# Variants of an antibody Fv against YjbR

The target is the YjbR protein from Nocardiaceae.

Target sequence: MAKYKEVLEYGTKQYADVFSLLAANGFQASFTQTGGMCAAIELCIDEERFALITEDDGPLEWERFEHHGWAVGVYNKADTSDAVILETVPDASPTALVTLLVSVRTLLAQTQSG

Starting Fv, numbered sequentially along each chain: VH: QVQLQESGPGLVKPSETLSLTCTVSGFTGKVPVIHWVRQAPGKGLEWLGVIMPLSYVYYNTPFTSRLTISVDTSKNQFSLKLSSVTAADTAVYYCARTIRGRLSHWGQGTLVTVSS VL: EIVLTQSPDFQSVTPKEKVTITCRASQSVRKYLHWYQQKPDQSPKLLIKHATTLESGIPSRFSGSGSGTDFTLTINSLEAEDAATYYCQQYKEVPYTFGQGTKLEIK

Structure prediction before any mutation:
């Protein structure tokens, strides 16, 4: 019988290559579920915002083998009803995710400057 | 294509244990996440629980004392047992596979009638 | 637990009309809400995922909108085959919950 913490560690191991890549690119990330056992990789953005990495059409797959596309959504901690930035790509590769994150970082810089 | 099929006895006597099996086929890879849902005749859908990787199970609150959900991972065969049944447990029982938080593949359902 | 309340419970509709079904959550589920269609003696069928996204193979006359606590399923030009019961379902947290259902019948 597995404990909740062990299930989250299972998800972390499933995406170990992704976590290594995110760390190499300076992101602070953790595997989580958003309630309802909807998996995601959470990124710290700043005091007011966070990002969720998911499948391109819904919550992240718990099994790495079934993963097939990325979405990065940025949310305000005060109101998480909708993403304030949402970018998707149907390419499942970890390098496609990094490209997507660079795009999101650019969009964040533009809204802050703007 | 993924297929789910529920099986079990159609009739169960009050106070006994309802026992169902869901067999999942048509995919390769690791054991899927499976939910159980039931529907009393003429009524709405009621979520019973989910089995996650490493056999972590979450049961809907009214069922925590009576319901057991398990899996035989070597056969991709999921089991549901509901003890101490009454007429209120008469329903069509479904198993369903989750993809990205959605119940995208459902079995055909199996009616279980609780009657003397 | 999160309670989902649908409106209306029942609606008799004419083909080609626009039909709107609502689902209200007792607390925010963000966009973690699905819509299902169930025809008599059949398993539920996923229509709309994550509040707004049309499931593959579902006709474009179906659409979903909303976030937070208020959600809407719309059928823009009803067809006879759309007579069914429709359920919203939240997956923001366990236990998952369904709305009580909305039955559509053709006049």
């Amino acid at each position: 019988m597995a404990k909740y913490k062990e299930v989250l560690e299972y998800g972390t191991k499933q995406y170990a290559d992704v976590f290594s890549l995110l760390a190499a690119n300076g992101f602070q990330a953790s595997f989580t579920q958003t309630g309802g056992m909807c998996a995601a990789i959470e990124l710290c953005i700043d005091e007011e915002r966070f990002a969720l990495i998911t499948e391109d059409d819904g919550p992240l797959e718990w099994e790495r083998f079934e993963h097939h596309g990325w979405a990065v959504g940025v949310y305000n901690k005060a109101d998480t009803s909708d993403a304030v930035i949402l970018e998707t790509v149907p390419d499942a590769s970890p390098t496609a995710l990094v490209t997507l994150l660079v795009s999101v970082r650019t969009l964040l810089a533009q809204t802050q400057s703007g | 294509q993924v297929q789910l099929q529920e099986s079990g006895p159609g009739l169960v006597k009050p106070s006994e244990t309802l026992s169902l099996t869901c067999t999942v086929s048509g995919f390769t890879g690791k054991v899927p996440v499976i939910h159980w849902v039931r529907q009393a005749p003429g009524k709405g859908l009621e979520w019973l629980g989910v089995i996650m990787p490493l056999s972590y199970v979450y049961y809907n609150t009214p069922f925590t004392s009576r319901l057991t959900i398990s899996v035989d991972t070597s056969k991709n065969q999921f089991s549901l047992k509901l003890s101490s049944v009454t007429a209120a447990d008469t329903a069509v029982y479904y198993c369903a596979r989750t993809i990205r938080g959605r119940l995208s593949h459902w079995g055909q359902g199996t009616l279980v009638t609780v009657s003397s | 637990e999160i309670v989902l309340t649908q409106s209306p419970d029942f609606q008799s509709v004419t083909p080609k009309e626009k039909v709107t079904i609502t689902c209200r959550a007792s607390q925010s589920v963000r966009k973690y809400l699905h819509w299902y269609q169930q025809k008599p003696d059949q398993s539920p069928k996923l229509l709309i995922k994550h509040a707004t996204t049309l499931e593959s193979g579902i006709p474009s006359r179906f659409s979903g909108s909303g976030s937070g606590t208020d959600f809407t399923l719309t059928i823009n030009s009803l067809e006879a085959e759309d007579a069914a019961t429709y359920y919203c379902q939240q997956y923001k947290e366990v236990p998952y919950t369904f709305g009580q259902g909305t039955k559509l019948e053709i006049k």

All structures and binding effects here are computed predictions, not measurements.

## Heavy-chain P53D/light-chain Y91A

Heavy-chain P53D/light-chain Y91A lowers predicted binding relative to the starting design. Heavy-chain P53, in CDR-H2, originally rests against target Y10, while light-chain Y91, in CDR-L3, lies against target C38 and P59. The variant cannot be placed reliably on the target, so its contacts are unknown. Either the added charge or the lost ring could be responsible. The starting design remains the current lead.

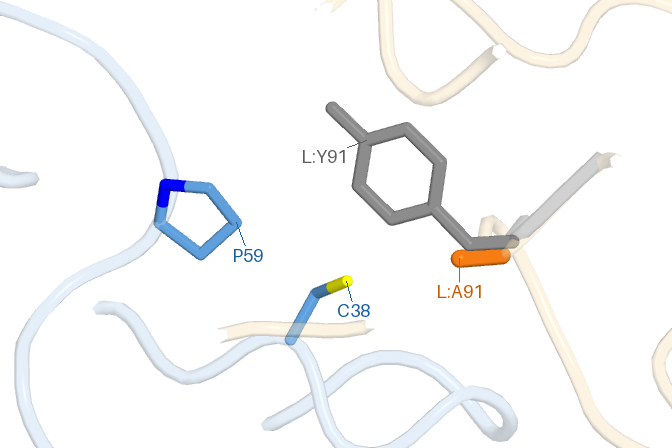
Light-chain Y91A beside target C38 and P59, with the old side chain gray, the new one orange and target residues blue. In every panel, a dashed line is a polar contact in that particular model; only those that persist from model to model count as bonds in the text.

## Light-chain R30N

Relative to the current lead, light-chain R30N makes the Fv a better predicted binder. In CDR-L1, the arginine lies against target loop residues T80 and S81. Asparagine keeps the S81 contact and hydrogen-bonds to the T80 backbone. Elsewhere, light-chain Y32 loses contact with target T34, and light-chain S67 loses its hydrogen bond to target D82. A gain despite these losses suggests that a short, neutral residue suits this loop better than a long, charged one. R30N is carried forward.

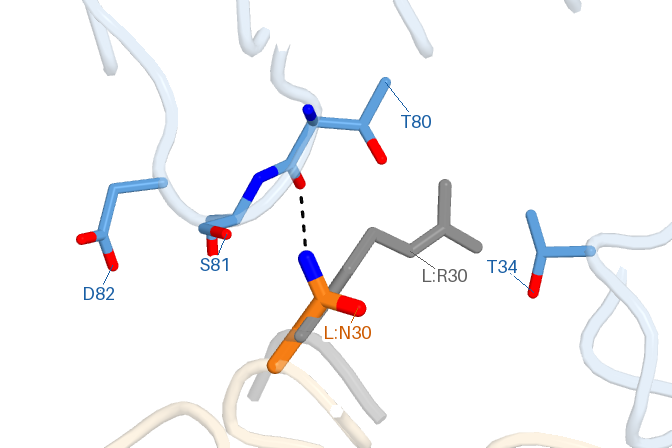
Light-chain R30N with target T34, T80, S81 and D82.

## Light-chain Y96L

Variant light-chain Y96L behaves as a compromised binder in the prediction. The CDR-L3 tyrosine sits against target G36 and hydrogen-bonds to its backbone, whereas leucine only grazes that residue. Glycine offers little but backbone to a partner, so losing the side chain's polar group is a plausible cause. The edit is dropped.

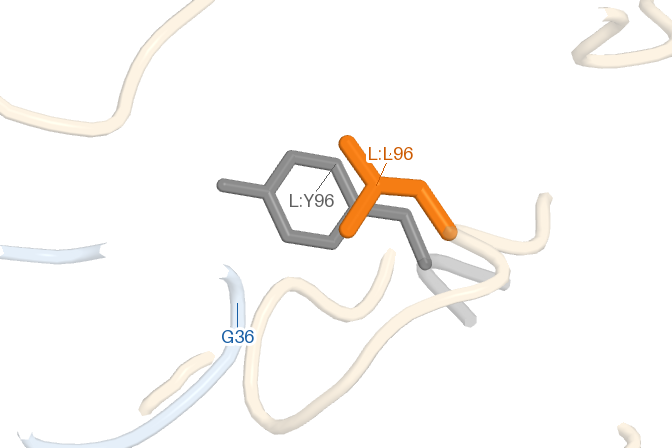
Light-chain Y96L beside target G36.

## Heavy-chain K30N/Y56M

Here heavy-chain K30N/Y56M is examined, and predicted binding is greatly diminished. In the current lead, K30 in CDR-H1 touches target E63, and Y56 in CDR-H2 spreads across target A2, K3, Y4, V7 and M37. No dependable arrangement emerges for the variant. A flexible methionine may be a poor substitute for the broad ring, but the effects of the edits cannot be separated. Neither is kept.

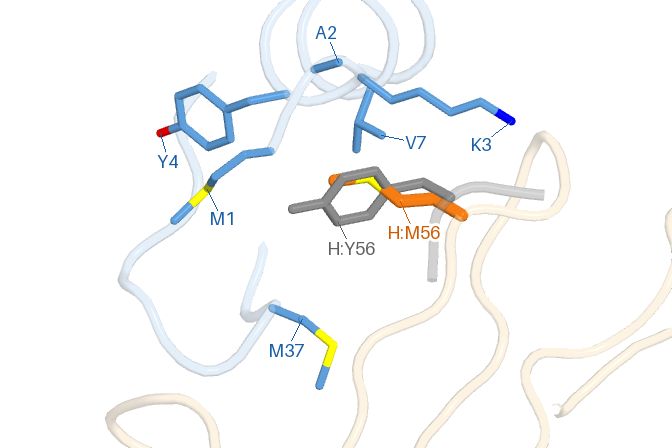
Heavy-chain Y56M with target M1, A2, K3, Y4, V7 and M37.

## Light-chain Y96M

Predicted binding by the light-chain Y96M variant trails far behind that of the current lead. Methionine still lies against target G36, and heavy-chain Y58 gains contact with target M37, but the tyrosine's hydrogen bond to the G36 backbone is gone. Packing alone therefore seems insufficient here. The contacts do not explain why methionine fares worse than leucine. Tyrosine stays.

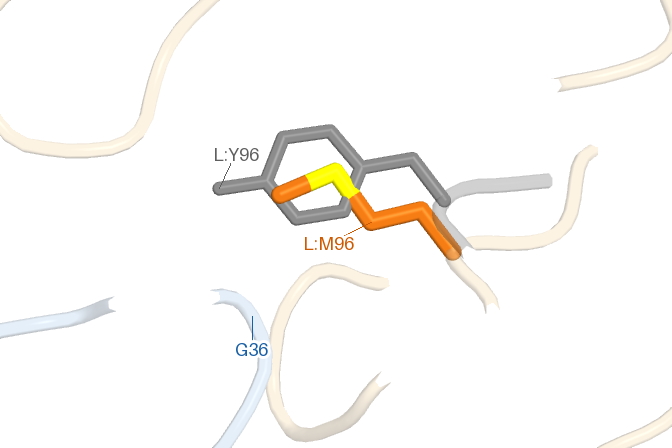
Light-chain Y96M beside target G36.

## Light-chain Y32K

The light-chain Y32K variant is predicted to be a stronger binder than the current lead. The CDR-L1 tyrosine leans on target C38; lysine instead hydrogen-bonds to both the backbone and the side chain of T34, in a target strand. Light-chain H50 also gains a hydrogen bond to the backbone of target D57, while heavy-chain R100 loses its salt bridge to target E61. The lysine probably helps by bringing a donor within reach of the threonine's oxygens. Y32K is carried forward.

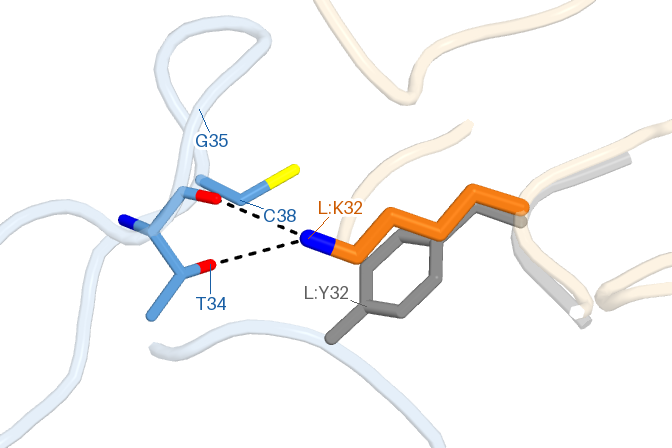
Light-chain Y32K with target T34, G35 and C38.

## Heavy-chain G101F

Heavy-chain G101F sends predicted binding sharply down from that of the current lead. This CDR-H3 glycine only brushes target P59, and the phenylalanine variant has no trustworthy modeled placement. A large ring may crowd the interface or distort the loop, whose neighboring R100 and R102 form salt bridges with target D57. Glycine is retained.

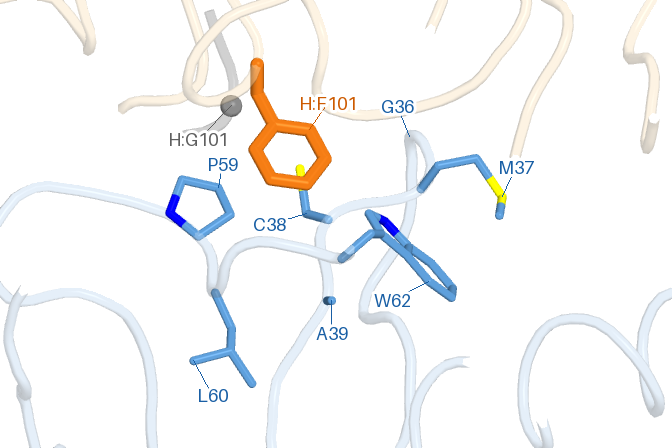
Heavy-chain G101F among target G36, M37, C38, A39, P59, L60 and W62.

## Light-chain Y96W

Relative to the current lead, light-chain Y96W yields a better predicted binder. Like tyrosine, tryptophan hydrogen-bonds to the backbone of target G36, although it does not keep the packing against that residue. Taken with leucine and methionine, this suggests that the position needs a hydrogen-bond donor, here held on a rigid ring. The contacts leave tryptophan's advantage over tyrosine unexplained. Y96W is carried forward.

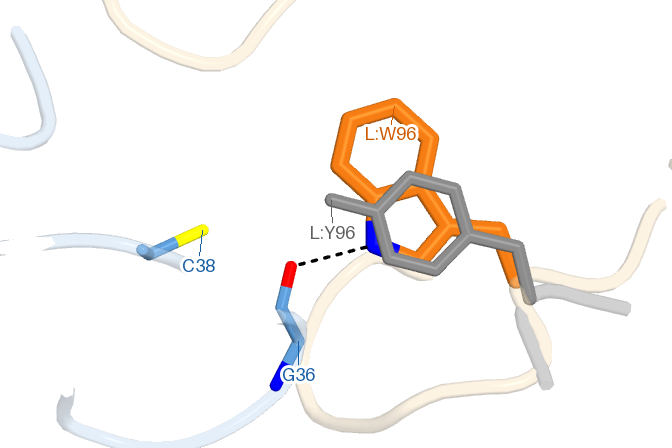
Light-chain Y96W with target G36 and C38.

## Heavy-chain F27Y/Y58V

Variant heavy-chain F27Y/Y58V behaves as an improved binder in the prediction. In CDR-H1, F27 scarcely reaches target E66, whereas tyrosine settles against the target's helical F65 and E66 and hydrogen-bonds to E66. In CDR-H2, Y58 has no consistent target contact, and valine only skims target M37. The added hydroxyl at position 27 is an attractive explanation, but neither edit is tested alone. Both are carried forward.

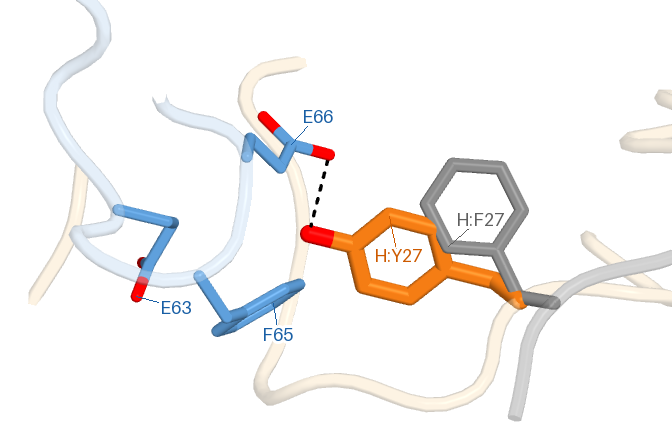
Heavy-chain F27Y with target E63, F65 and E66.

## Light-chain Y91N

Here light-chain Y91N is examined, and predicted binding is essentially unaffected. Asparagine touches target C38 just as tyrosine does, and light-chain H50 gains packing against target D57. The aromatic ring appears dispensable when a smaller side chain can maintain the contact. The current lead keeps Y91.

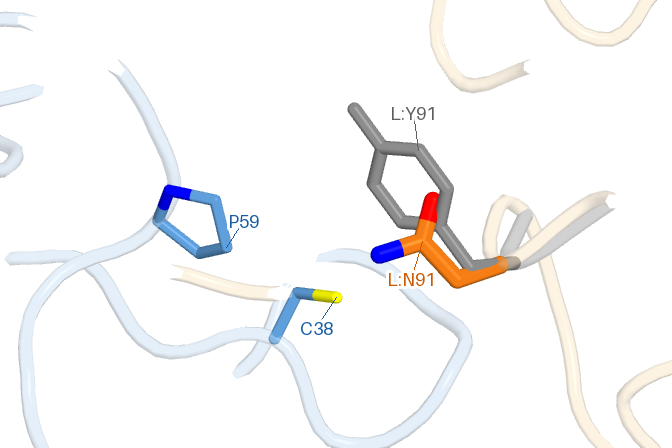
Light-chain Y91N with target C38 and P59.

## Heavy-chain G29F/M52T

Predicted binding by the heavy-chain G29F/M52T variant falls short of that of the current lead. In CDR-H1, phenylalanine turns a glancing contact with target F65 into firm packing. In CDR-H2, M52 spans target M37 and W62, but threonine reaches only M37. Heavy-chain P32 and P53 gain contacts with target E63 and W62, respectively. Shortening the methionine may cost hydrophobic contact, or replacing the glycine may strain its loop. Neither edit is kept.

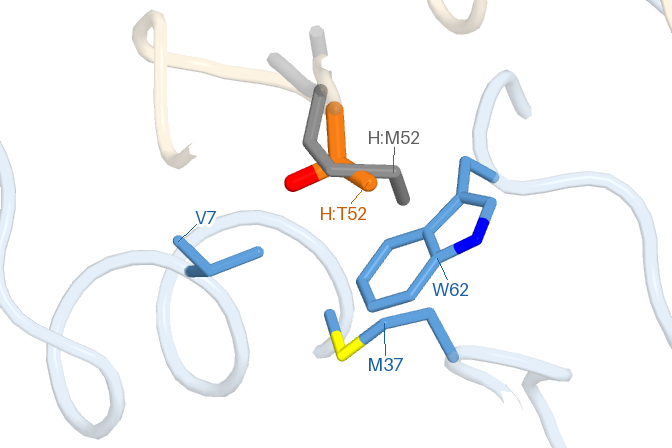
Heavy-chain M52T with target V7, M37 and W62.

## Light-chain E93T

The light-chain E93T variant is about equal to the current lead in predicted binding. The CDR-L3 glutamate lightly touches target G35 and G36, and threonine just brushes G36. Heavy-chain L54 gains a backbone-to-backbone hydrogen bond with target A2, without evident benefit. The side chain at light-chain position 93 seems peripheral, and glutamate stays.

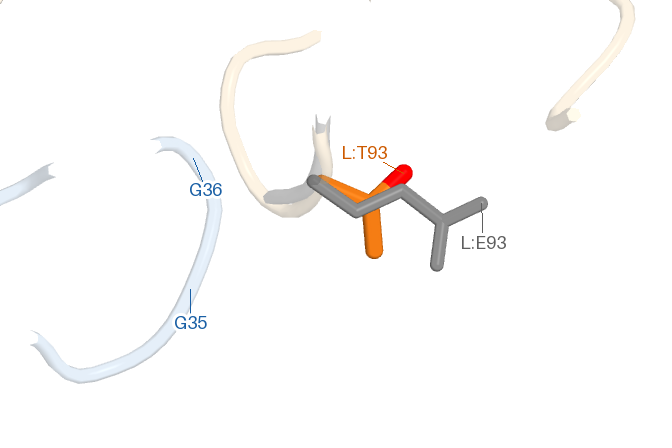
Light-chain E93T with target G35 and G36.

## Heavy-chain K30M/G101E

With heavy-chain K30M/G101E, predicted binding drops far below that of the current lead. K30 has only marginal contacts with target Y10, E63 and F65, and methionine makes no lasting contact. Glutamate at position 101 presses against target P59, which glycine hardly meets. Its bulk and negative charge may both be unwelcome beside an acidic target loop. This agrees with G101F, although K30M could contribute. Both edits are dropped.

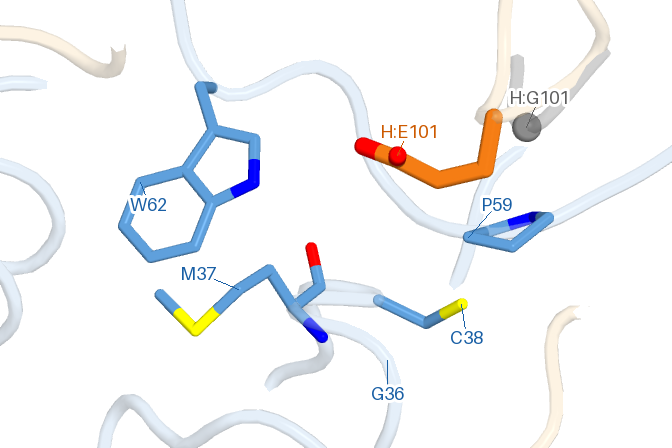
Heavy-chain G101E among target G36, M37, C38, P59 and W62.

## Heavy-chain Y56V

Relative to the current lead, heavy-chain Y56V makes the Fv a poorer predicted binder. Tyrosine covers target K3, Y4 and V7 on the N-terminal helix, as well as target loop residue M37. Valine retains only V7. This single edit suggests that hydrophobicity is not enough, and that the ring's breadth is needed to span helix and loop. Tyrosine is retained.

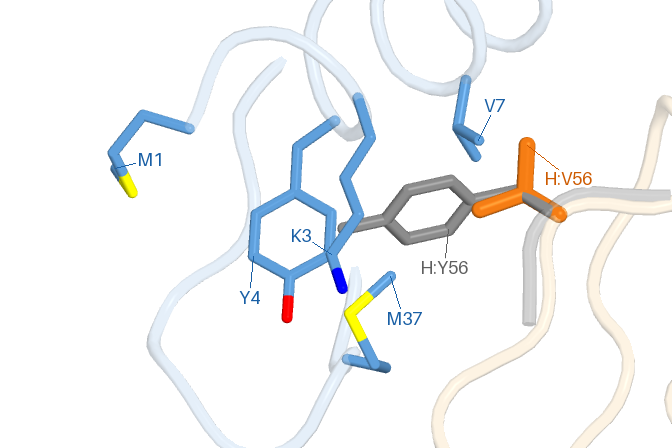
Heavy-chain Y56V with target M1, K3, Y4, V7 and M37.

## Heavy-chain G101M/light-chain W96G

Variant heavy-chain G101M/light-chain W96G behaves as a severely compromised binder in the prediction. Methionine contacts target M37, C38 and P59, where glycine merely grazed P59. Removing the tryptophan abolishes its hydrogen bond to target G36. Heavy-chain R100 regains its salt bridge to target E61 but loses contact with target H68. Earlier variants make both edits plausible causes, and the added packing evidently does not compensate. Neither is kept.

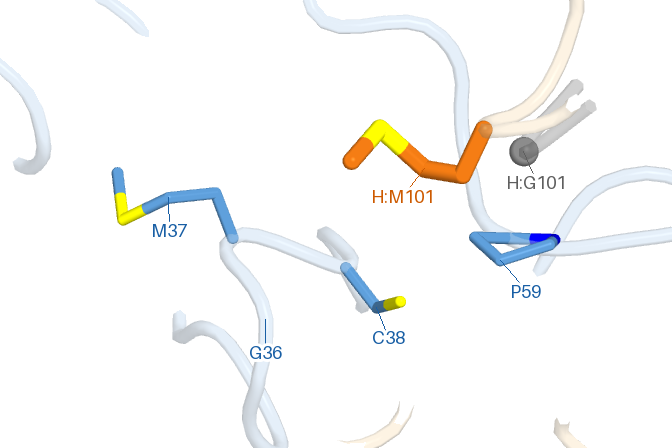
Heavy-chain G101M among target G36, M37, C38 and P59.

## Light-chain N30G/Y91N

Here light-chain N30G/Y91N is examined, and predicted binding is about unchanged. In the current lead, N30 touches target S81 but no longer bonds to target T80, and glycine gives up that remaining contact. N91 preserves the contact with target C38. Heavy-chain P32 gains packing against target E63 and E66, as does light-chain H50 against target D57. Tolerance of glycine suggests that R30N may have helped mainly by removing arginine. The current lead stands.

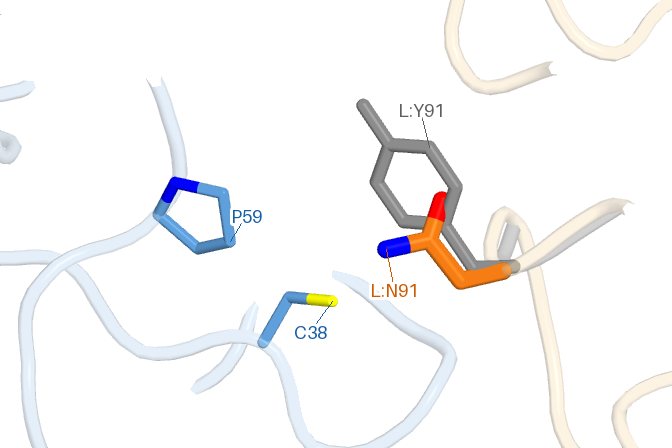
Light-chain Y91N beside target C38 and P59.

## The final design

The best design overall carries heavy-chain F27Y/Y58V and light-chain R30N/Y32K/Y96W. It is predicted to bind far better than the starting Fv, and its interface is modeled with confidence.

Final Fv: VH: QVQLQESGPGLVKPSETLSLTCTVSGYTGKVPVIHWVRQAPGKGLEWLGVIMPLSYVVYNTPFTSRLTISVDTSKNQFSLKLSSVTAADTAVYYCARTIRGRLSHWGQGTLVTVSS VL: EIVLTQSPDFQSVTPKEKVTITCRASQSVNKKLHWYQQKPDQSPKLLIKHATTLESGIPSRFSGSGSGTDFTLTINSLEAEDAATYYCQQYKEVPWTFGQGTKLEIK

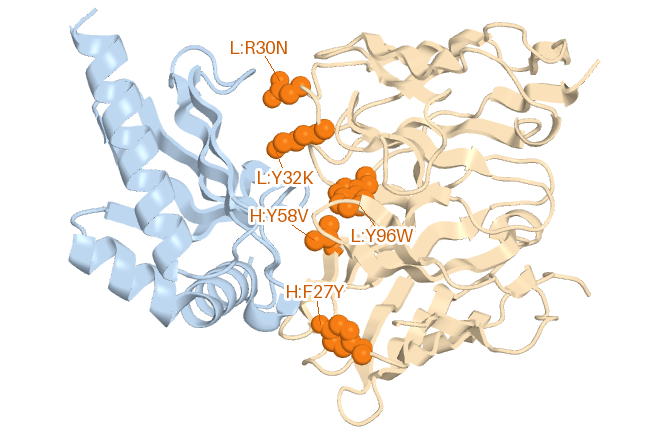
The whole final complex, with the target pale blue, the binder pale orange and side chains that differ from the start as orange spheres.

## What YjbR wants from a binder

The predictions favor hydrogen-bond donors facing target T34 and G36: lysine at light-chain position 32, and an aromatic donor, preferably tryptophan, at light-chain position 96. They also favor a broad ring at heavy-chain position 56, spanning the target's N-terminal helix and M37. Heavy-chain Y27, bonded to target E66, and heavy-chain M52, against target M37 and W62, are supported only by paired edits.

Positive side chains meet the target's acidic surface in the models. Heavy-chain R100 and R102 and light-chain K49 pair with target D57, and heavy-chain R97 pairs with target E66, although no variant tests these residues.

Light-chain positions 91 and 93 tolerate asparagine and threonine, respectively, and light-chain position 30 appears to prefer a small, neutral residue to arginine. The predictions disfavor purely nonpolar side chains at light-chain position 96, a short one at heavy-chain position 56, and added bulk at heavy-chain position 101, where every variant lacking glycine fares far worse.